# Side-chain changes in a minibinder against a polyhydroxyalkanoic acid system protein

The site on this Pseudomonadales polyhydroxyalkanoic acid system protein posed a mixed chemical problem. A loop rich in leucine and methionine offered both greasy side chains and polar backbone groups, while neighbouring helices placed hydrophobic surface beside acidic and basic residues. A binder had to accommodate all of these at once.

Target sequence: MSSIRIEREHSLGLEAARGKAEAIAARLASDFGVSSQWAGDDLELSHSAANGRIQVEEDRVRIELKLGLMLAAMKAPIQAKIERSLEKALGQA

Starting binder sequence: SEFERLLRGLGPEVQIPLIYRNHRRAMRMLARITRALLRDAGGDEEEARRIRRAARADVRIIIRFHRRLLREAYAQ

This is the structural model for those sequences.
């Protein structure tokens, strides 16, 4: 309902994928005011109306974002934007 | 919600200004997100229409939420 879950495989390796996750988070910060902080290989995302994380692994990246009630109708557009950003970052677009 | 819990410890003369402030904050947040999504959509008119429709739906949710809180505060 108000939860976004995206997973993509990649062949970048962990270090490069962490850099891509930081780029995605920076774009979300610029566009939406999201803040981020690393906890291990998880990049935690915080916002007044949403929270989530970008989980980075050697061969895949997972993004989970839980939207608050006041963004519930925006789920599909937000998911589409994040999917495009992730595919582009991983060289799959 | 966390905002609703914050209000429970307060009298209506404190609650009401906070409800209006929270309403304005929520509307500004939604406007920022909508603008960013429209920028990313570029010239895709179908996507832009969907974004604007979604924004209008969330506006209604924000309004209903804060109207309810105001009713409750004035009923005290």
């Amino acid at each position: 309902m108000s939860s976004i879950r995206i997973e993509r495989e990649h062949s970048l390796g962990l270090e490069a994928a962490r850099g891509k996750a930081e780029a995605i988070a920076a774009r979300l910060a610029s566009d939406f005011g999201v803040s981020s902080q690393w906890a291990g290989d998880d990049l935690e995302l915080s916002h007044s109306a949403a929270n989530g994380r970008i989980q980075v692994e050697e061969d895949r990246v997972r993004i989970e974002l839980k939207l608050g009630l006041m963004l519930a109708a925006m789920k599909a557009p937000i998911q589409a934007k994040i999917e495009r950003s992730l595919e582009k970052a991983l060289g799959q677009a | 919600s966390e905002f609703e819990r914050l209000l429970r410890g307060l009298g209506p003369e404190v609650q009401i200004p906070l409800i209006y402030r929270n309403h304005r904050r929520a509307m500004r947040m939604l406007a920022r997100i909508t603008r960013a999504l429209l920028r990313d959509a570029g010239g895709d008119e179908e996507e832009a229409r969907r974004i604007r429709r979604a924004a209008r739906a969330d506006v209604r949710i924000i309004i209903r939420f804060h109207r309810r809180l105001l009713r409750e505060a004035y009923a005290q």

The 76-residue minibinder met the site with its second and third helices. All structures and binding outcomes described here were computed, and none came from an experiment. Each mutant was compared with the parent, meaning the best design up to that point.

## The third helix

With binder alanine 57 changed to isoleucine, engagement of the target was predicted to be preserved. The larger side chain rested against target Ala73, which alanine had only grazed, while binder Arg39 lost its salt bridge to target Asp31. The change was not kept.

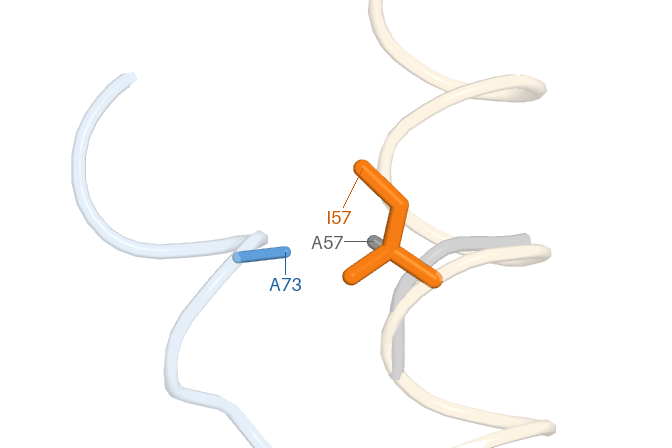
Alanine 57 to isoleucine beside target Ala73, with the old side chain in gray, the new one in orange and target residues in blue. In every panel, a dashed line is a polar contact in that particular model; the text goes by what most predictions agree on, which may be fewer bonds.

Aspartate 58 to isoleucine, placed in the same helix, left predicted binding about where it was. Aspartate had hydrogen-bonded to the backbone of target Ala72, Ala73 and Met74. Isoleucine could not, but it lay against target Met70, Leu71, Ala73 and Met74, and this packing may have offset both the missing bonds and some packing lost nearby. The parent was retained.

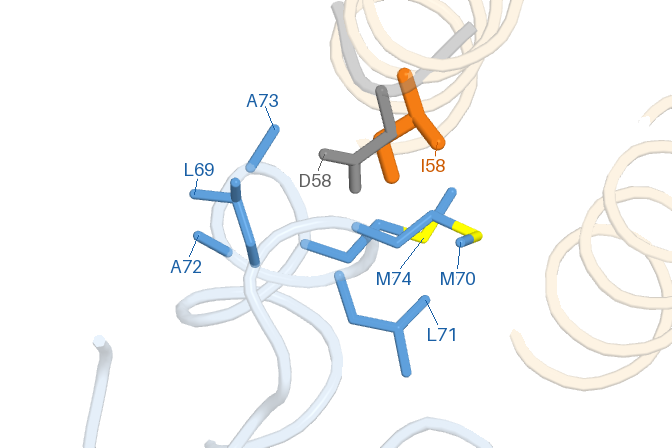
Aspartate 58 to isoleucine at the target loop from Leu69 to Met74.

The glutamate 47 to glutamine mutant engaged the target about as strongly as the parent in the model. Neutralizing the side chain removed its salt bridge to target Arg84 and left only a glancing contact with target Pro77. That ion pair appeared dispensable, although glutamate stayed.

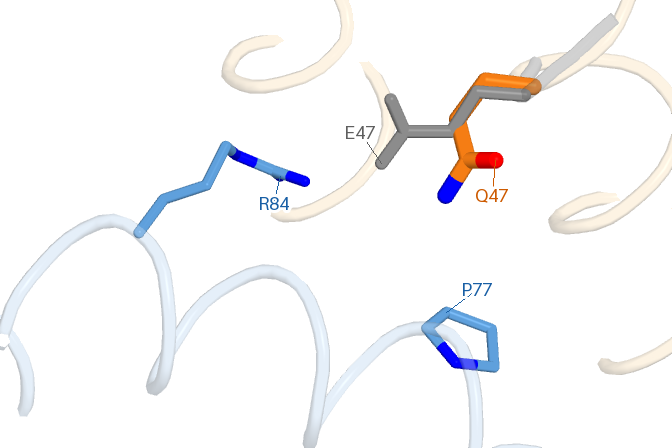
Glutamate 47 to glutamine near target Pro77 and Arg84.

## The surface around target Met74

Introducing tryptophan for leucine 30, in the second helix, lowered predicted binding. Leucine had packed against target Met74, whereas the indole hardly reached it, perhaps because the rigid ring fitted poorly between the proteins. Binder Ile33 and Asp58 picked up contacts with that methionine, but the mutant was discarded.

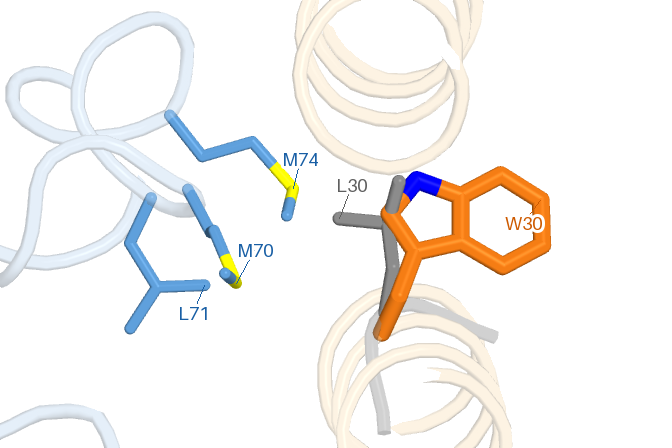
Leucine 30 to tryptophan near target Met70, Leu71 and Met74.

After the change of leucine 30 to glycine, the binder showed a gain in predicted affinity. Glycine gave up nearly all contact with target Met74. Binder Ile33 and Asp58 met it instead and binder Ala54 reached target Pro77, while other contacts lapsed, including that of Asp58 with target Met70. Tryptophan had produced the same new Met74 contacts, so the likelier explanation was that removing bulk let the surfaces settle together. This mutant became the parent.

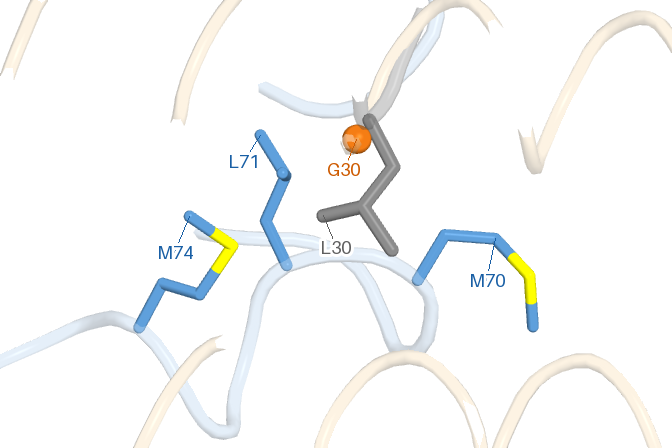
Leucine 30 to glycine near target Met70, Leu71 and Met74.

## The rim and the contacts with target Met70

Computed binding by the arginine 50 to glutamate mutant resembled that of the parent. This third-helix arginine had only brushed target Ala80, and glutamate found no lasting partner, consistent with a peripheral position indifferent to charge. The parent was unchanged.

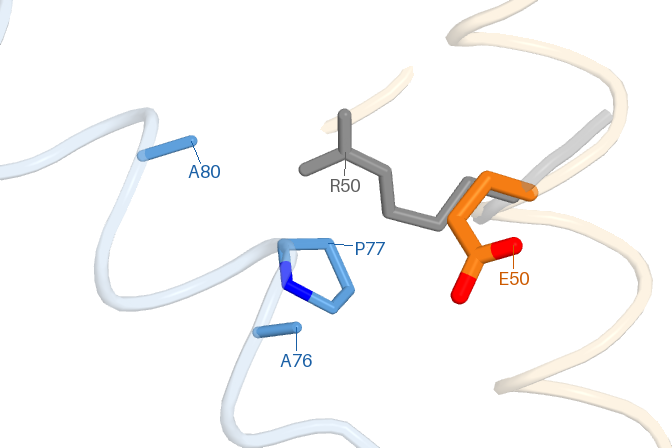
Arginine 50 to glutamate near target Ala76, Pro77 and Ala80.

When the binder took on alanine 26 to asparagine, arginine 50 to glutamate and phenylalanine 65 to tyrosine together, its predicted engagement was enhanced. Asn26, in the second helix, touched target Met70 as alanine had, and Tyr65, in the third, kept an aromatic ring on target Leu69 and Met70. Glu50 again lacked a partner, while binder Arg25 gained a hydrogen bond to target Ser48. Glu50 alone had made no clear difference, which pointed to the other changes or the combination without singling one out. All three were carried forward.

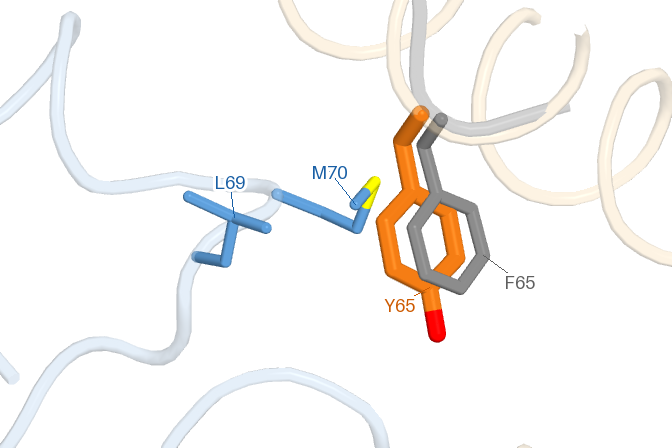
Phenylalanine 65 to tyrosine beside target Leu69 and Met70.

## The second helix against the target helices

Leucine 37 to histidine, placed in the new parent, shifted predicted binding sharply downward. Leucine had nestled against target Pro77, Ile78 and Lys81, whereas the mutant could not be positioned reliably on the target. A polar imidazole probably suited this largely aliphatic surface poorly, and leucine was retained.

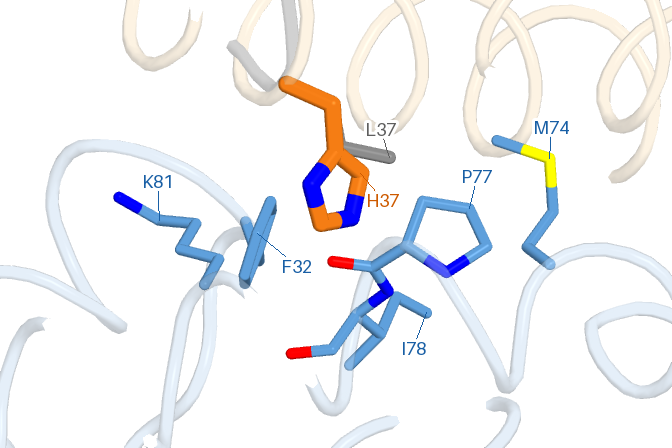
Leucine 37 to histidine, with the mutant laid onto the parent's pose near target Phe32, Met74, Pro77, Ile78 and Lys81.

The alanine 36 to lysine mutant was predicted to engage the target about as strongly as the parent. Like alanine, lysine lay against target Asp31 and Phe32, and it formed no salt bridge despite the adjacent acid. Binder Arg25 lost its hydrogen bond and binder Met29 some packing, without evident cost. The change was not adopted.

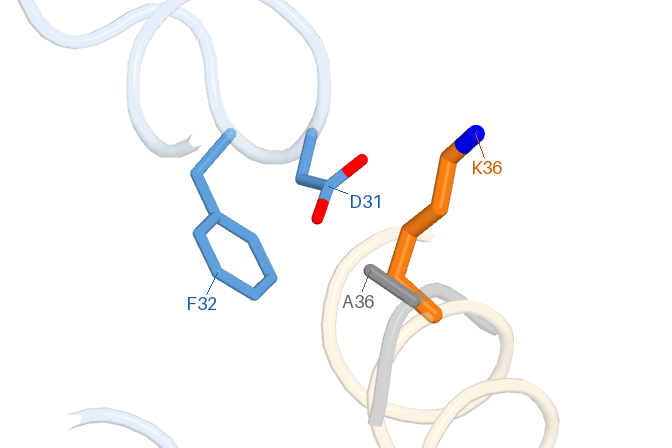
Alanine 36 to lysine beside target Asp31 and Phe32.

## The target loop and its flanks

Introducing glutamate for aspartate 58 left modelled binding intact. In this parent, aspartate merely packed on target Met74, without its original backbone hydrogen bonds, and glutamate did the same. Lengthening the acid brought nothing new, so aspartate stayed.

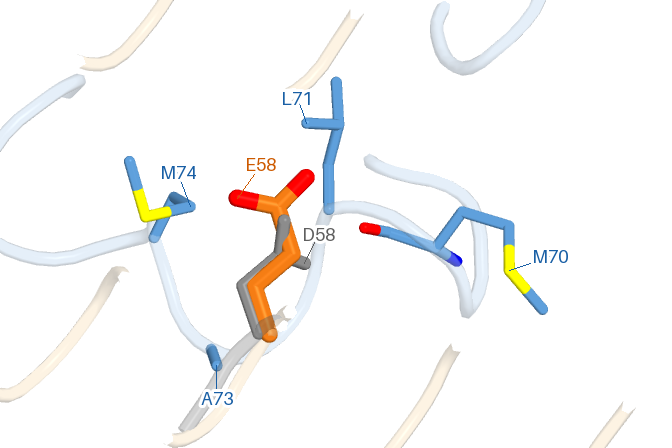
Aspartate 58 to glutamate near target Met70, Leu71, Ala73 and Met74.

After the combined changes of arginine 25 to isoleucine, alanine 54 to valine and isoleucine 61 to leucine, the binder showed a loss in predicted affinity. Ile25 could not replace arginine's hydrogen bond to target Ser48. In the third helix, Val54 still touched target Met74 and Pro77, and Leu61 added target Met70 to its contact with Leu69, while binder Met29 lost Met70. The cost could not be assigned to one change, and the set was dropped.

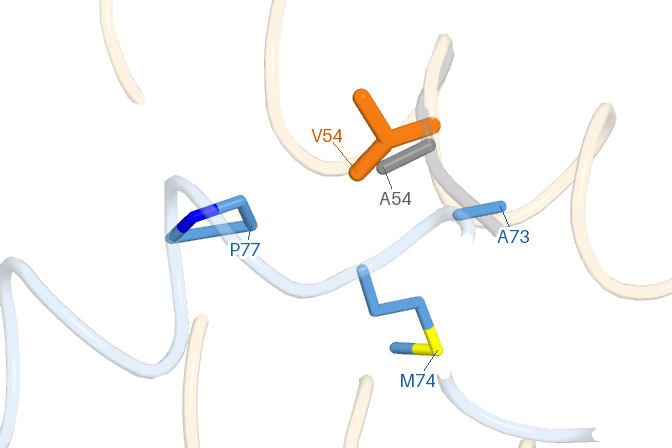
Alanine 54 to valine near target Ala73, Met74 and Pro77.

Predicted binding by the threonine 34 to tryptophan mutant trailed that of the parent. Both side chains only skimmed target Met74 from the second helix, but in the mutant binder Met29 lost target Leu71 and binder Tyr65 lost target Leu69. The added bulk may have disturbed the fit along the loop, and threonine was kept.

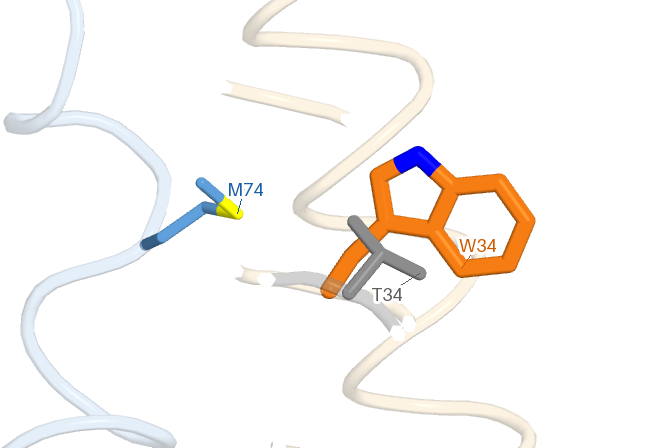
Threonine 34 to tryptophan near target Met74.

When the binder took on alanine 54 to glutamine, its predicted engagement was severely impaired. Alanine had fitted against target Met74 and Pro77, whereas glutamine held no stable contact. The binder shifted, with its Met29 leaving target Met70 and Leu71 for Phe32. The position seemed too confined or too nonpolar for a long amide, and the mutant was rejected.

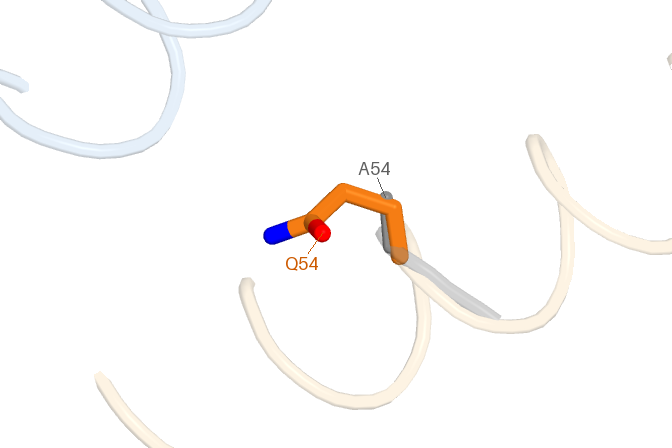
Alanine 54 to glutamine, with the parent laid onto the mutant's pose and no target residue close enough to be drawn.

## Along the second helix

Asparagine 26 to proline, methionine 29 to leucine and aspartate 40 to alanine, placed together in the parent, shifted predicted binding unfavorably. Pro26 still touched target Met70, although proline tends to strain a helix. Leu29 kept target His47 and Leu71 but lost Ala49 and Met70. Ala40 remained against target Lys81 but lacked the salt bridges to Lys81 and Arg84. Any of these could have contributed, and none was retained.

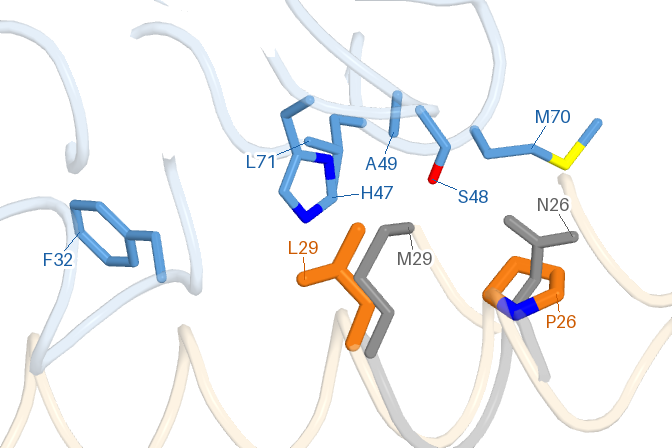
Methionine 29 to leucine and asparagine 26 to proline near target Phe32, His47, Ser48, Ala49, Met70 and Leu71.

The arginine 32 to leucine mutant engaged the target far less strongly than the parent in the model. Arginine had hydrogen-bonded to the backbone of target Ser30. Leucine made only slight contact with target Phe32, and the binder adopted a different pose, suggesting that the polar bond had helped to orient it. Arginine stayed.

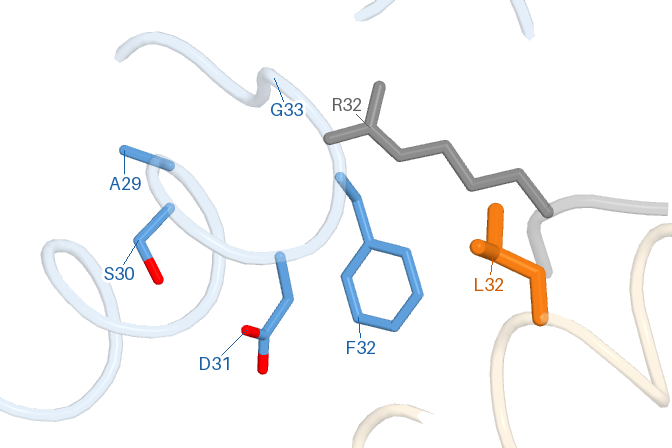
Arginine 32 to leucine beside target Ala29 to Gly33.

Introducing tryptophan for aspartate 40 greatly lowered predicted binding. The indole spread over target Arg27, Asp31, Phe32 and Lys81 and hydrogen-bonded to Asp31, but aspartate's salt bridges to target Lys81 and Arg84 were gone. Although binder Glu47 now paired with Lys81, binder Met29 lost target Met70 and Leu71, and binder Arg25 its hydrogen bond. Broader local contact apparently could not replace charge pairing and loop packing, and the change was discarded.

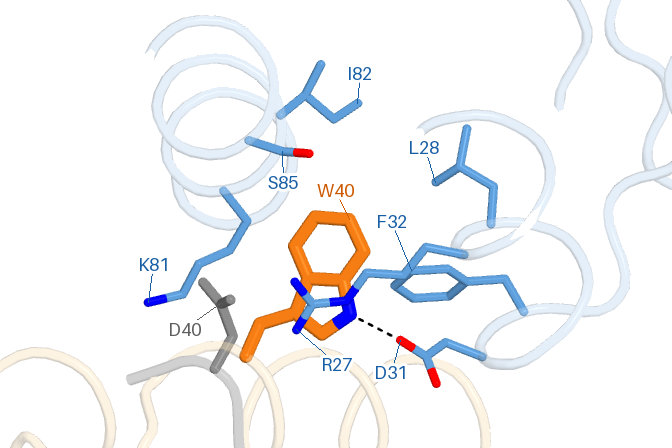
Aspartate 40 to tryptophan near target Arg27, Asp31, Phe32 and Lys81.

## The third helix at the target loop

After the change of aspartate 58 to glutamine, the binder showed higher predicted affinity than the parent. Where aspartate had touched only target Met74, glutamine hydrogen-bonded to the backbone of target Leu69, Met70, Ala72 and Ala73 and packed against Met70, Leu71, Ala73 and Met74. Unlike the acids or isoleucine, an amide can both donate and accept hydrogen bonds, which plausibly suited the loop's exposed backbone. The change was kept, despite the loss of binder Arg25's bond to target Ser48 and binder Met29's contact with target Ala49.

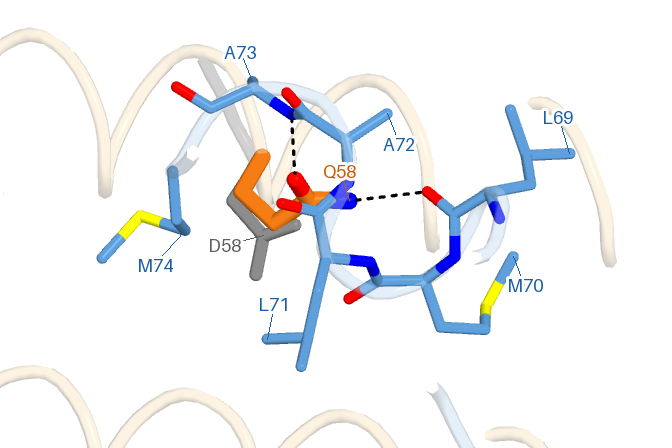
Aspartate 58 to glutamine at the target loop from Leu69 to Met74.

## The resulting interface

This mutant was the best design overall, carrying Asn26, Gly30, Glu50, Gln58 and Tyr65. Its interface was modelled with confidence, and its predicted binding far exceeded that of the starting design.

Final binder sequence: SEFERLLRGLGPEVQIPLIYRNHRRNMRMGARITRALLRDAGGDEEEAREIRRAARAQVRIIIRYHRRLLREAYAQ

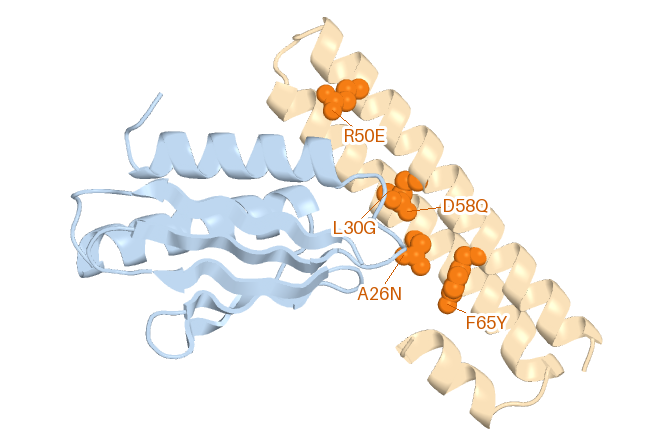
The final complex, with the target in pale blue, the binder in pale orange and side chains that differ from the start as orange spheres.

The predictions favored a binder with a neutral amide at position 58 to meet the backbone of the target loop, an aliphatic Leu37 against target Pro77 and Ile78, and a small Ala54 against target Met74 and Pro77. They also favored Arg32 as a hydrogen-bond donor to the backbone near target Ser30, and an acid at position 40 facing target Lys81 and Arg84. Binder Met29, Ile33, Ile61, Ile62 and Tyr65 supplied hydrophobic cover for target Leu69 to Leu71, although their individual contributions were not isolated.

Binder positions 36, 47, 50 and 57 tolerated the changes tried, while position 30 did best with no side chain. The predictions argued against tryptophan at 30, 34 or 40, a polar ring at 37, a long amide at 54 and a hydrophobic replacement at 32. Overall, they favored close fit and well-placed polar groups over added bulk.